Substitutions in a minibinder against an Actinomycetes DinB family protein

The target is a DinB family protein from Actinomycetes.

Target sequence: MSEHNWTAPQAQRVAINFSGGERAVLENMLDWQRDTLMMKCAGLNAAELKRTPLDHTGISLLGLVRHLADVELFWFRFNLDGEQVPGYYHTMERPDACFEGVAQADAGTDFANFTESVTISRQRASAHELDDQFPFPFGKGNSTLRWIYVHVIQEYARHNGHADLLREKIDGTTGE

Starting binder sequence: MTEEEKKARLEKFAKEALPFFRRYDPDVTEEQLLDFFEYLAKTASLETLKYIIANPEGRHLLREFFDLFKEERQ

The two are predicted to dock like this:
Amino acid sequence: MSEHNWTAPQAQRVAINFSGGERAVLENMLDWQRDTLMMKCAGLNAAELKRTPLDHTGISLLGLVRHLADVELFWFRFNLDGEQVPGYYHTMERPDACFEGVAQADAGTDFANFTESVTISRQRASAHELDDQFPFPFGKGNSTLRWIYVHVIQEYARHNGHADLLREKIDGTTGE
Amino acid sequence: MTEEEKKARLEKFAKEALPFFRRYDPDVTEEQLLDFFEYLAKTASLETLKYIIANPEGRHLLREFFDLFKEERQ
């Protein structure tokens, strides 16, 4: 309803920490990736964020924001703390709802959900050490917080590559 | 919950998840997924299994575990 006047907030990347300890470097890179997604959305209105301009894919910038909010929840709330709260978007009946539900979505709500998910992720991670172990479901071994950071960084890096192409198709803006 | 109720729920999960697994291996059958989900349900609740199946990150993990499960059965 307020899509005509709403635009995605401006964002800046945190400064890169080239030389900190392992934990600081991992946290910094994850934040740098989180900021990159926000930068790729900045200034666009809801209609632009909902476009799917890449052939044969249903990927939109708003879909990526929705997807990564659920990725954060899975690793930093479910795997790390055993918390089985409902995802922001996916259900058993609609497992791809983050992308498939974009047309009906309120972008302001989706950005608020992403911000909340990141805030909770930081809070939960702060209670643990890099070598702490968290069971995978079904007795299939353990993750560590270190591995969770690496994996979520990988998720963002892949999807920020998608975001680069999406933004370029939307308004010609290039860059990483 | 009775064993019959548990199996019926696992059958529903297998039926609903089959398209996801077939993206990677089109020869996967509902019976194979039911066997796999029955195996997983020995160490986790049905609610946990449903939670994992519903999540894209969870589906990725299940596909990896399913490949190992199939190799163990050969």

All structures and binding effects described here are predicted by computation, and none has been measured.

1. From what the model says, R23K likely has no effect on binding, and the starting design remains the incumbent, the best design so far. In binder helix 1, R23 forms a salt bridge with target D96. Lysine keeps the charge but finds no stable partner, which suggests that this bridge contributes little.

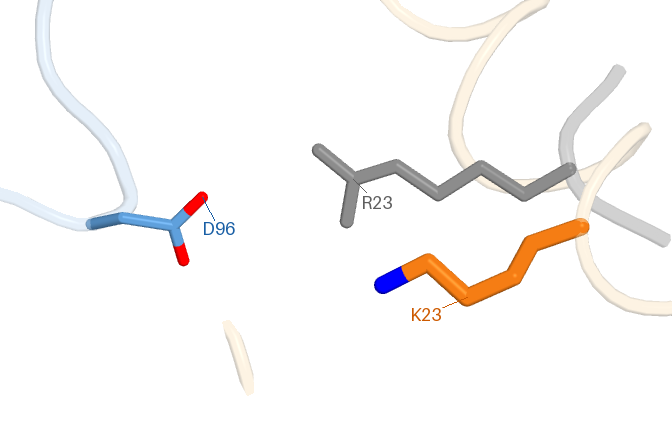
R23K near target D96, with the old side chain in gray, the new one in orange and the target in blue. Throughout, dashed lines are the polar contacts of just the one model drawn; the description keeps to bonds found in a majority of the models.

2. With R23L/E57N, the binder appears in the prediction to bind less tightly, and the mutant is dropped. L23 gives up the bridge to target D96. In binder helix 4, E57 lies against target V71, F74 and W75 and hydrogen-bonds to W75 and H151, whereas the shorter, neutral asparagine retains only the packing with V71 and F74. Since the bridge seemed dispensable in mutant 1, E57N is the likelier cause, although it is not tested alone.

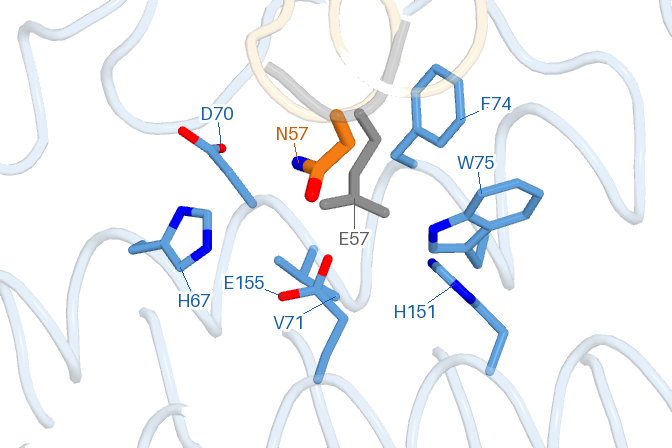
E57N with target V71, F74, W75, H151 and E155.

3. R59F may render the binder less potent than the incumbent in predicted binding, so arginine stays. R59, in helix 4, rests on target P95 and pairs with D96. Phenylalanine cannot form a salt bridge and makes no lasting contact, suggesting that this target loop suits a long, polar side chain.

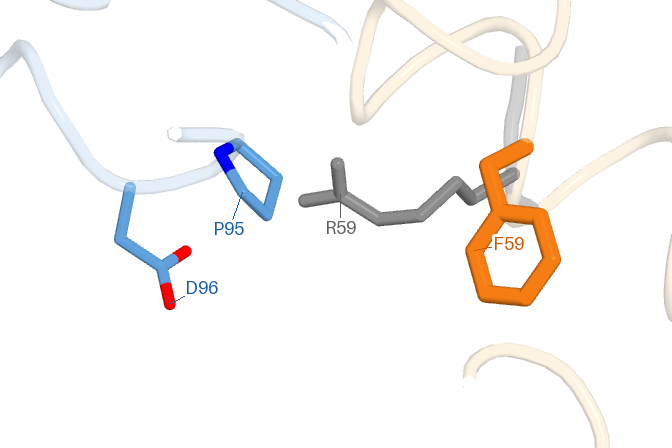
R59F beside target P95 and D96.

4. E47I/K50R in binder helix 3 produces far looser predicted binding than the incumbent and is discarded. Originally, E47 only grazes target Q84, and K50 lies against target M92. The mutant cannot be placed reliably on the target, so contacts neither explain the loss nor assign it to one substitution.

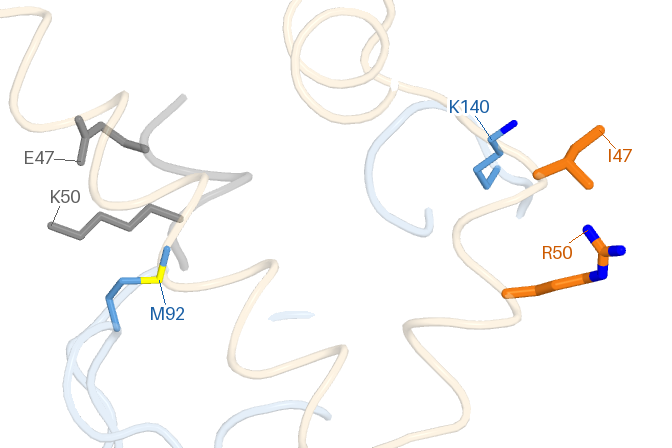
E47I/K50R laid onto the incumbent's pose, with target M92 and K140.

5. Due to R59K/L62F in helix 4, the modelled interaction is undermined, and the incumbent stands. K59 merely brushes target P95 and loses the bridge to D96, while F62 meets target F138 as leucine did. Binder T43 also loses its hold on F138. Positive charge alone may be insufficient at position 59, but the bulkier ring at 62 could share the blame.

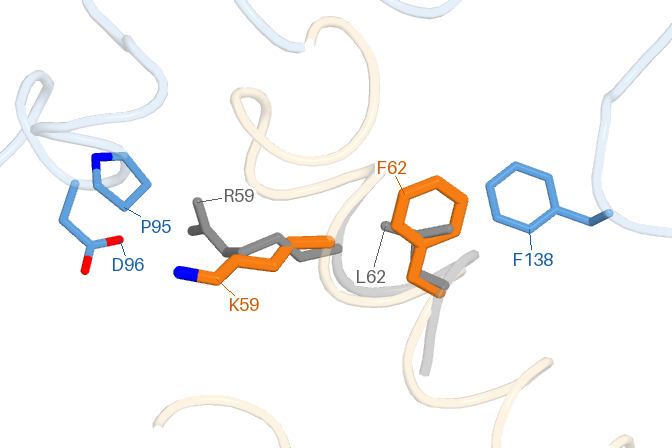
R59K/L62F with target P95, D96 and F138.

6. According to the model, Y51L likely enhances binding, and this mutant becomes the incumbent. In helix 3, Y51 contacts target F78, Q84 and V85 and hydrogen-bonds to the V85 backbone. Leucine gives up that bond but keeps the packing and extends it to P86. Binder N55 also gains a hydrogen bond to the backbone of target D70. A compact, branched hydrophobic side chain may fit this patch well enough to outweigh the lost bond.

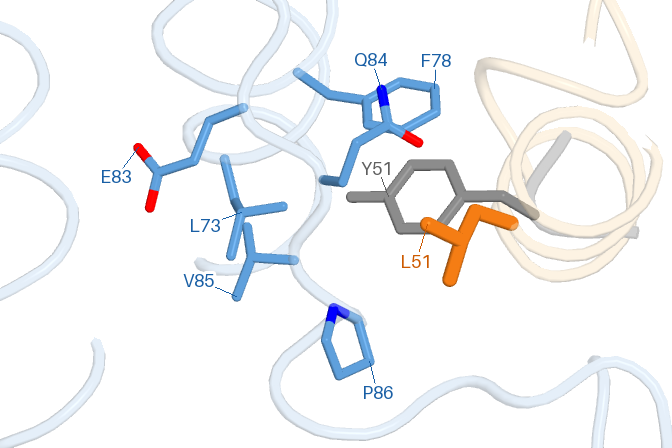
Y51L among target F78, Q84, V85 and P86.

7. With N55L, the modelled binder appears to bind far less tightly, so asparagine is retained. N55, in the loop between helices 3 and 4, touches target F74 and hydrogen-bonds to the backbone of D70. Leucine contacts both residues, but its side chain cannot form that bond. The polar link probably anchors the loop in a way that packing does not replace.

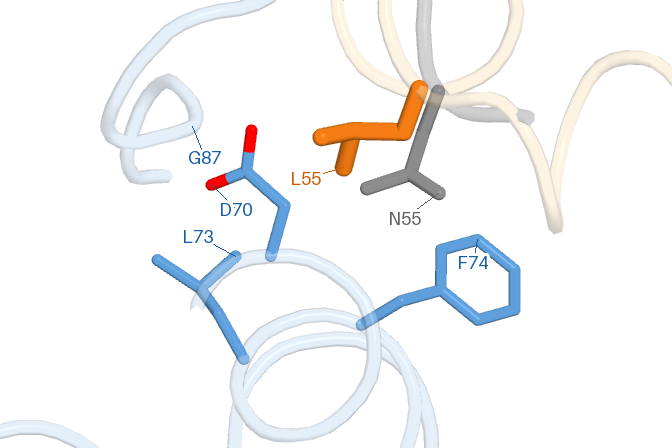
N55L beside target D70, L73 and F74.

8. T43I/L51M may render the binder far less potent than the incumbent in computed binding, and neither substitution is kept. In helix 2, T43 hydrogen-bonds to the backbone of target F138 and touches G139; isoleucine has no hydroxyl and simply leans on F138. M51 keeps target F78, Q84 and V85 but loses the P86 contact that leucine introduced. Either loss, or both, could account for the result.

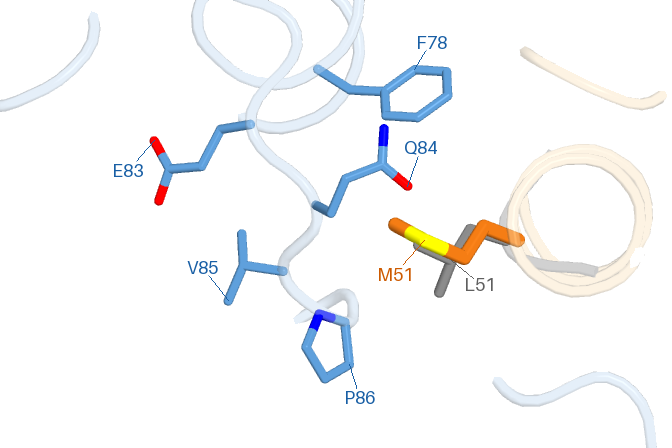
L51M with target F78, Q84, V85 and P86.

9. K50E/H60K in the binder, when compared with the incumbent, produces tighter predicted binding, and both substitutions are carried forward with Y51L. In helix 4, H60 has no stable partner, whereas K60 forms a salt bridge with target E155, despite the positive target R158 nearby. In helix 3, E50 still contacts target M92 but sits near the like charge of E93. Binder K12 also gains contact with M92. The new bridge is a plausible source of the gain, although neither substitution is tested separately.

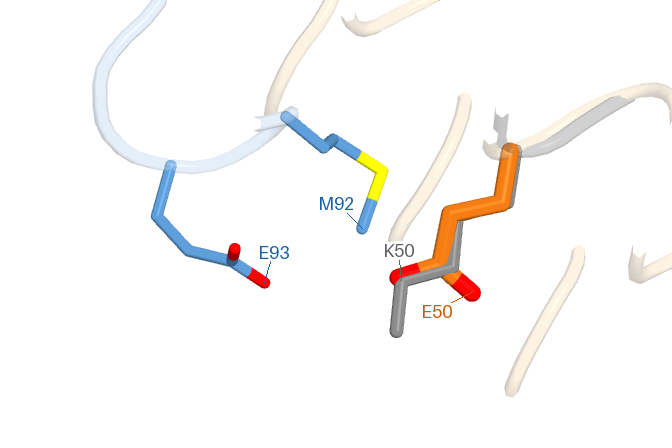
K50E beside target M92 and E93.

10. Due to A54F, the predicted interaction is severely undermined, and alanine stays. A54, at the end of helix 3, sits against target T91. Phenylalanine instead contacts target M92 and makes a backbone hydrogen bond to H90, and binder R59 regains a bridge to target D96. However, binder F13 and E16 lose M92, and binder K12 loses its salt bridge with target E93. The large ring probably crowds helix 1 away from this target loop.

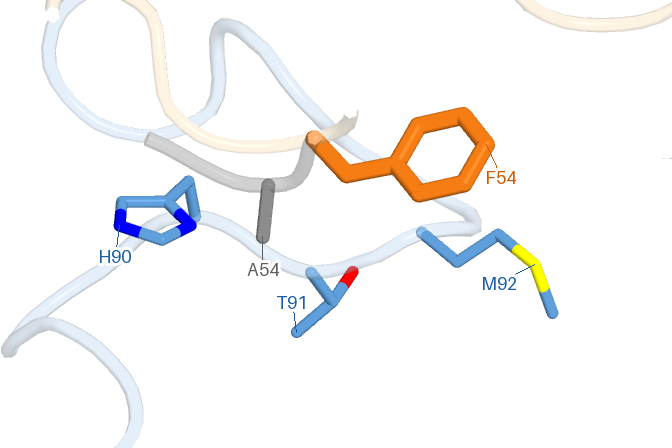
A54F with target H90, T91 and M92.

11. From what the model says, L49V likely diminishes binding greatly, and it is rejected. L49, in helix 3, only skims target F138, and valine makes no persistent contact. So small a change in contacts does not explain so large an effect. Leucine may support the binder's own fold, since the shorter, β-branched valine is less suited to a helix.

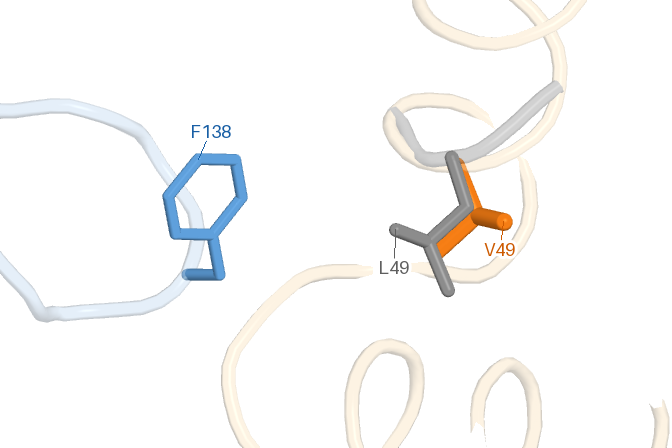
L49V near target F138.

12. With K60R/F65M in helix 4, the binder appears by computation to bind less tightly, leaving the incumbent in place. R60 preserves the bridge to target E155 and adds contact with H151. F65 spans target F136, F138 and K140, whereas methionine reaches only F138, and binder E72 loses its bridge to K140. The missing ring is the more evident liability, though this pair does not isolate it.

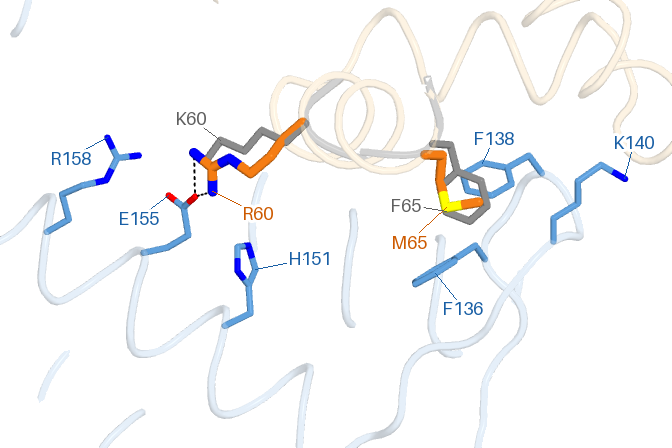
K60R/F65M with target F136, F138, K140, H151, E155 and R158.

13. P56V may leave the binder less potent than the incumbent in modelled binding, so proline is kept. P56 begins helix 4 and fits against target H67 and H90, while valine makes only glancing contact with H67. The rigid proline ring plausibly both sets the start of the helix and provides a surface for these histidines.

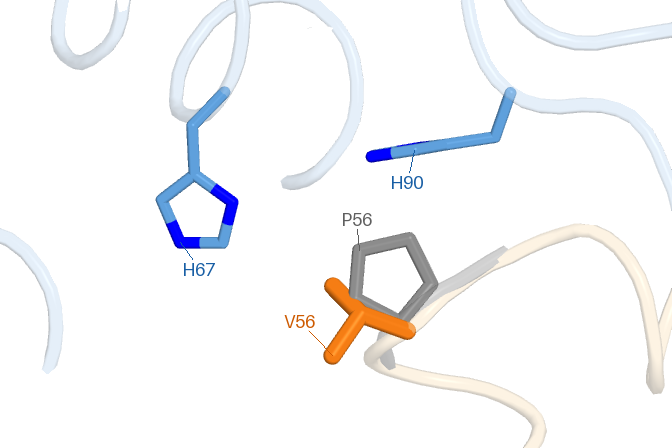
P56V beside target H67 and H90.

14. F65I in the binder produces looser computed binding than the incumbent and is not adopted. Like methionine in mutant 12, isoleucine keeps target F138 but loses F136 and K140, and the bridge from binder E72 to K140 again disappears. Here the substitution stands alone, which supports the inference that this helix 4 position needs the breadth of an aromatic ring as well as hydrophobicity.

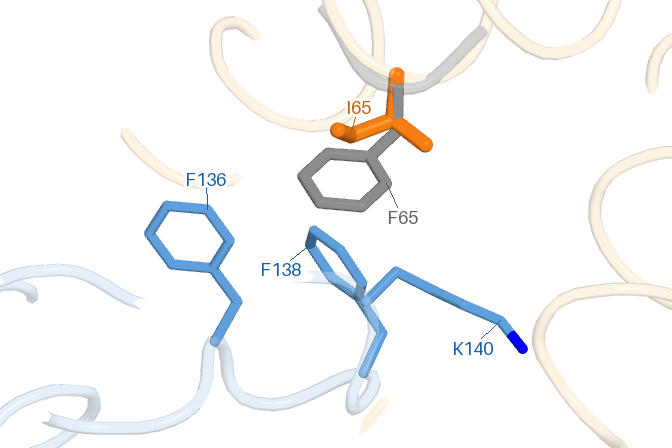
F65I with target F136, F138 and K140.

15. Under E16Y/E72D, the predicted interaction is essentially undisturbed, and the incumbent is retained. In helix 1, Y16 keeps the glutamate's contact with target M92 and adds E93. In helix 4, the shorter D72 still pairs with target K140. Both positions seem tolerant when their contacts survive, although opposing effects could cancel.

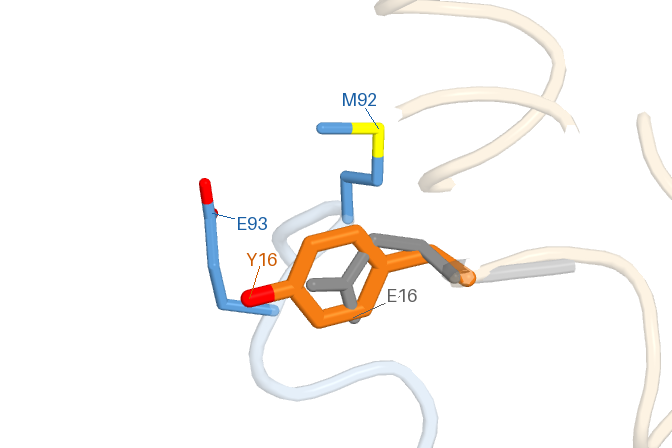
E16Y beside target M92 and E93.

16. By the model's account, L61N likely diminishes binding sharply, and leucine stays. L61, in helix 4, nestles against target F74, F136 and F138, of which asparagine retains only F136. Binder T43 also loses its hydrogen bond to the F138 backbone. A polar amide is probably a poor match for this aromatic surface, which offers little to replace its bonds with water.

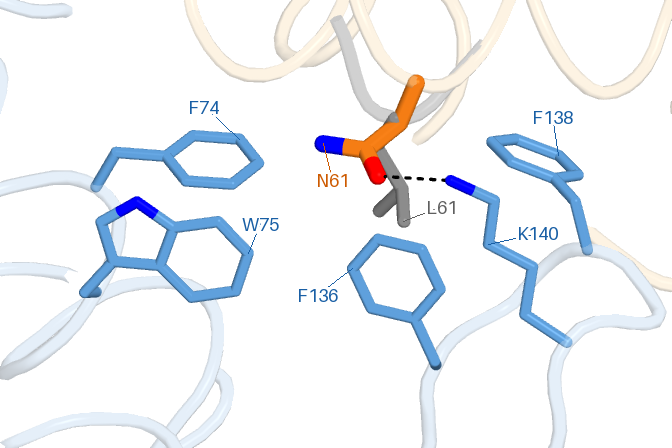
L61N among target F74, W75, F136 and F138.

The best design overall is mutant 9, which carries K50E/Y51L/H60K relative to the start. It is predicted to bind far better than the starting design, and its interface is modelled with confidence.

Final binder sequence: MTEEEKKARLEKFAKEALPFFRRYDPDVTEEQLLDFFEYLAKTASLETLELIIANPEGRKLLREFFDLFKEERQ

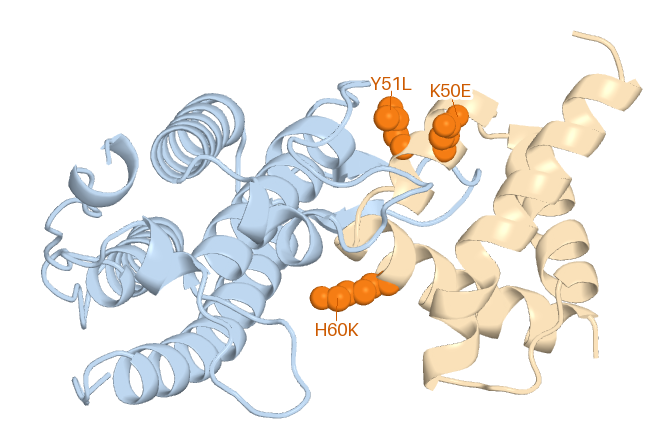
The final complex, with the target in pale blue, the binder in pale orange and the K50E/Y51L/H60K side chains as orange spheres.

The predictions favor a binder that covers the target's aromatic residues with well-fitted hydrophobic side chains, mainly from helices 3 and 4. Leucine at binder position 51 suits the patch formed by target F78 and Q84 to P86. Leucine at 61 and phenylalanine at 65 together cover target F74, F136 and F138.

Around this core, the predictions favor specific polar partners. The clearest is binder N55, bonded to the backbone of target D70. Paired substitutions give less direct support to binder T43 for the target F138 backbone, binder E57 for target W75 and H151, and binder K60 for target E155, the last introduced together with E50. Arginine is preferred at binder position 59 beside target P95, although its bridge to D96 is absent from the final design.

Shape also matters in the models, which favor a small residue at binder position 54, proline at 56 and leucine at 49. The changes they disfavor include bulk at 54, valine at 49 or 56, a polar residue at 61, loss of the ring at 65, and a hydrophobic replacement for the hydrogen-bonding side chain at 55.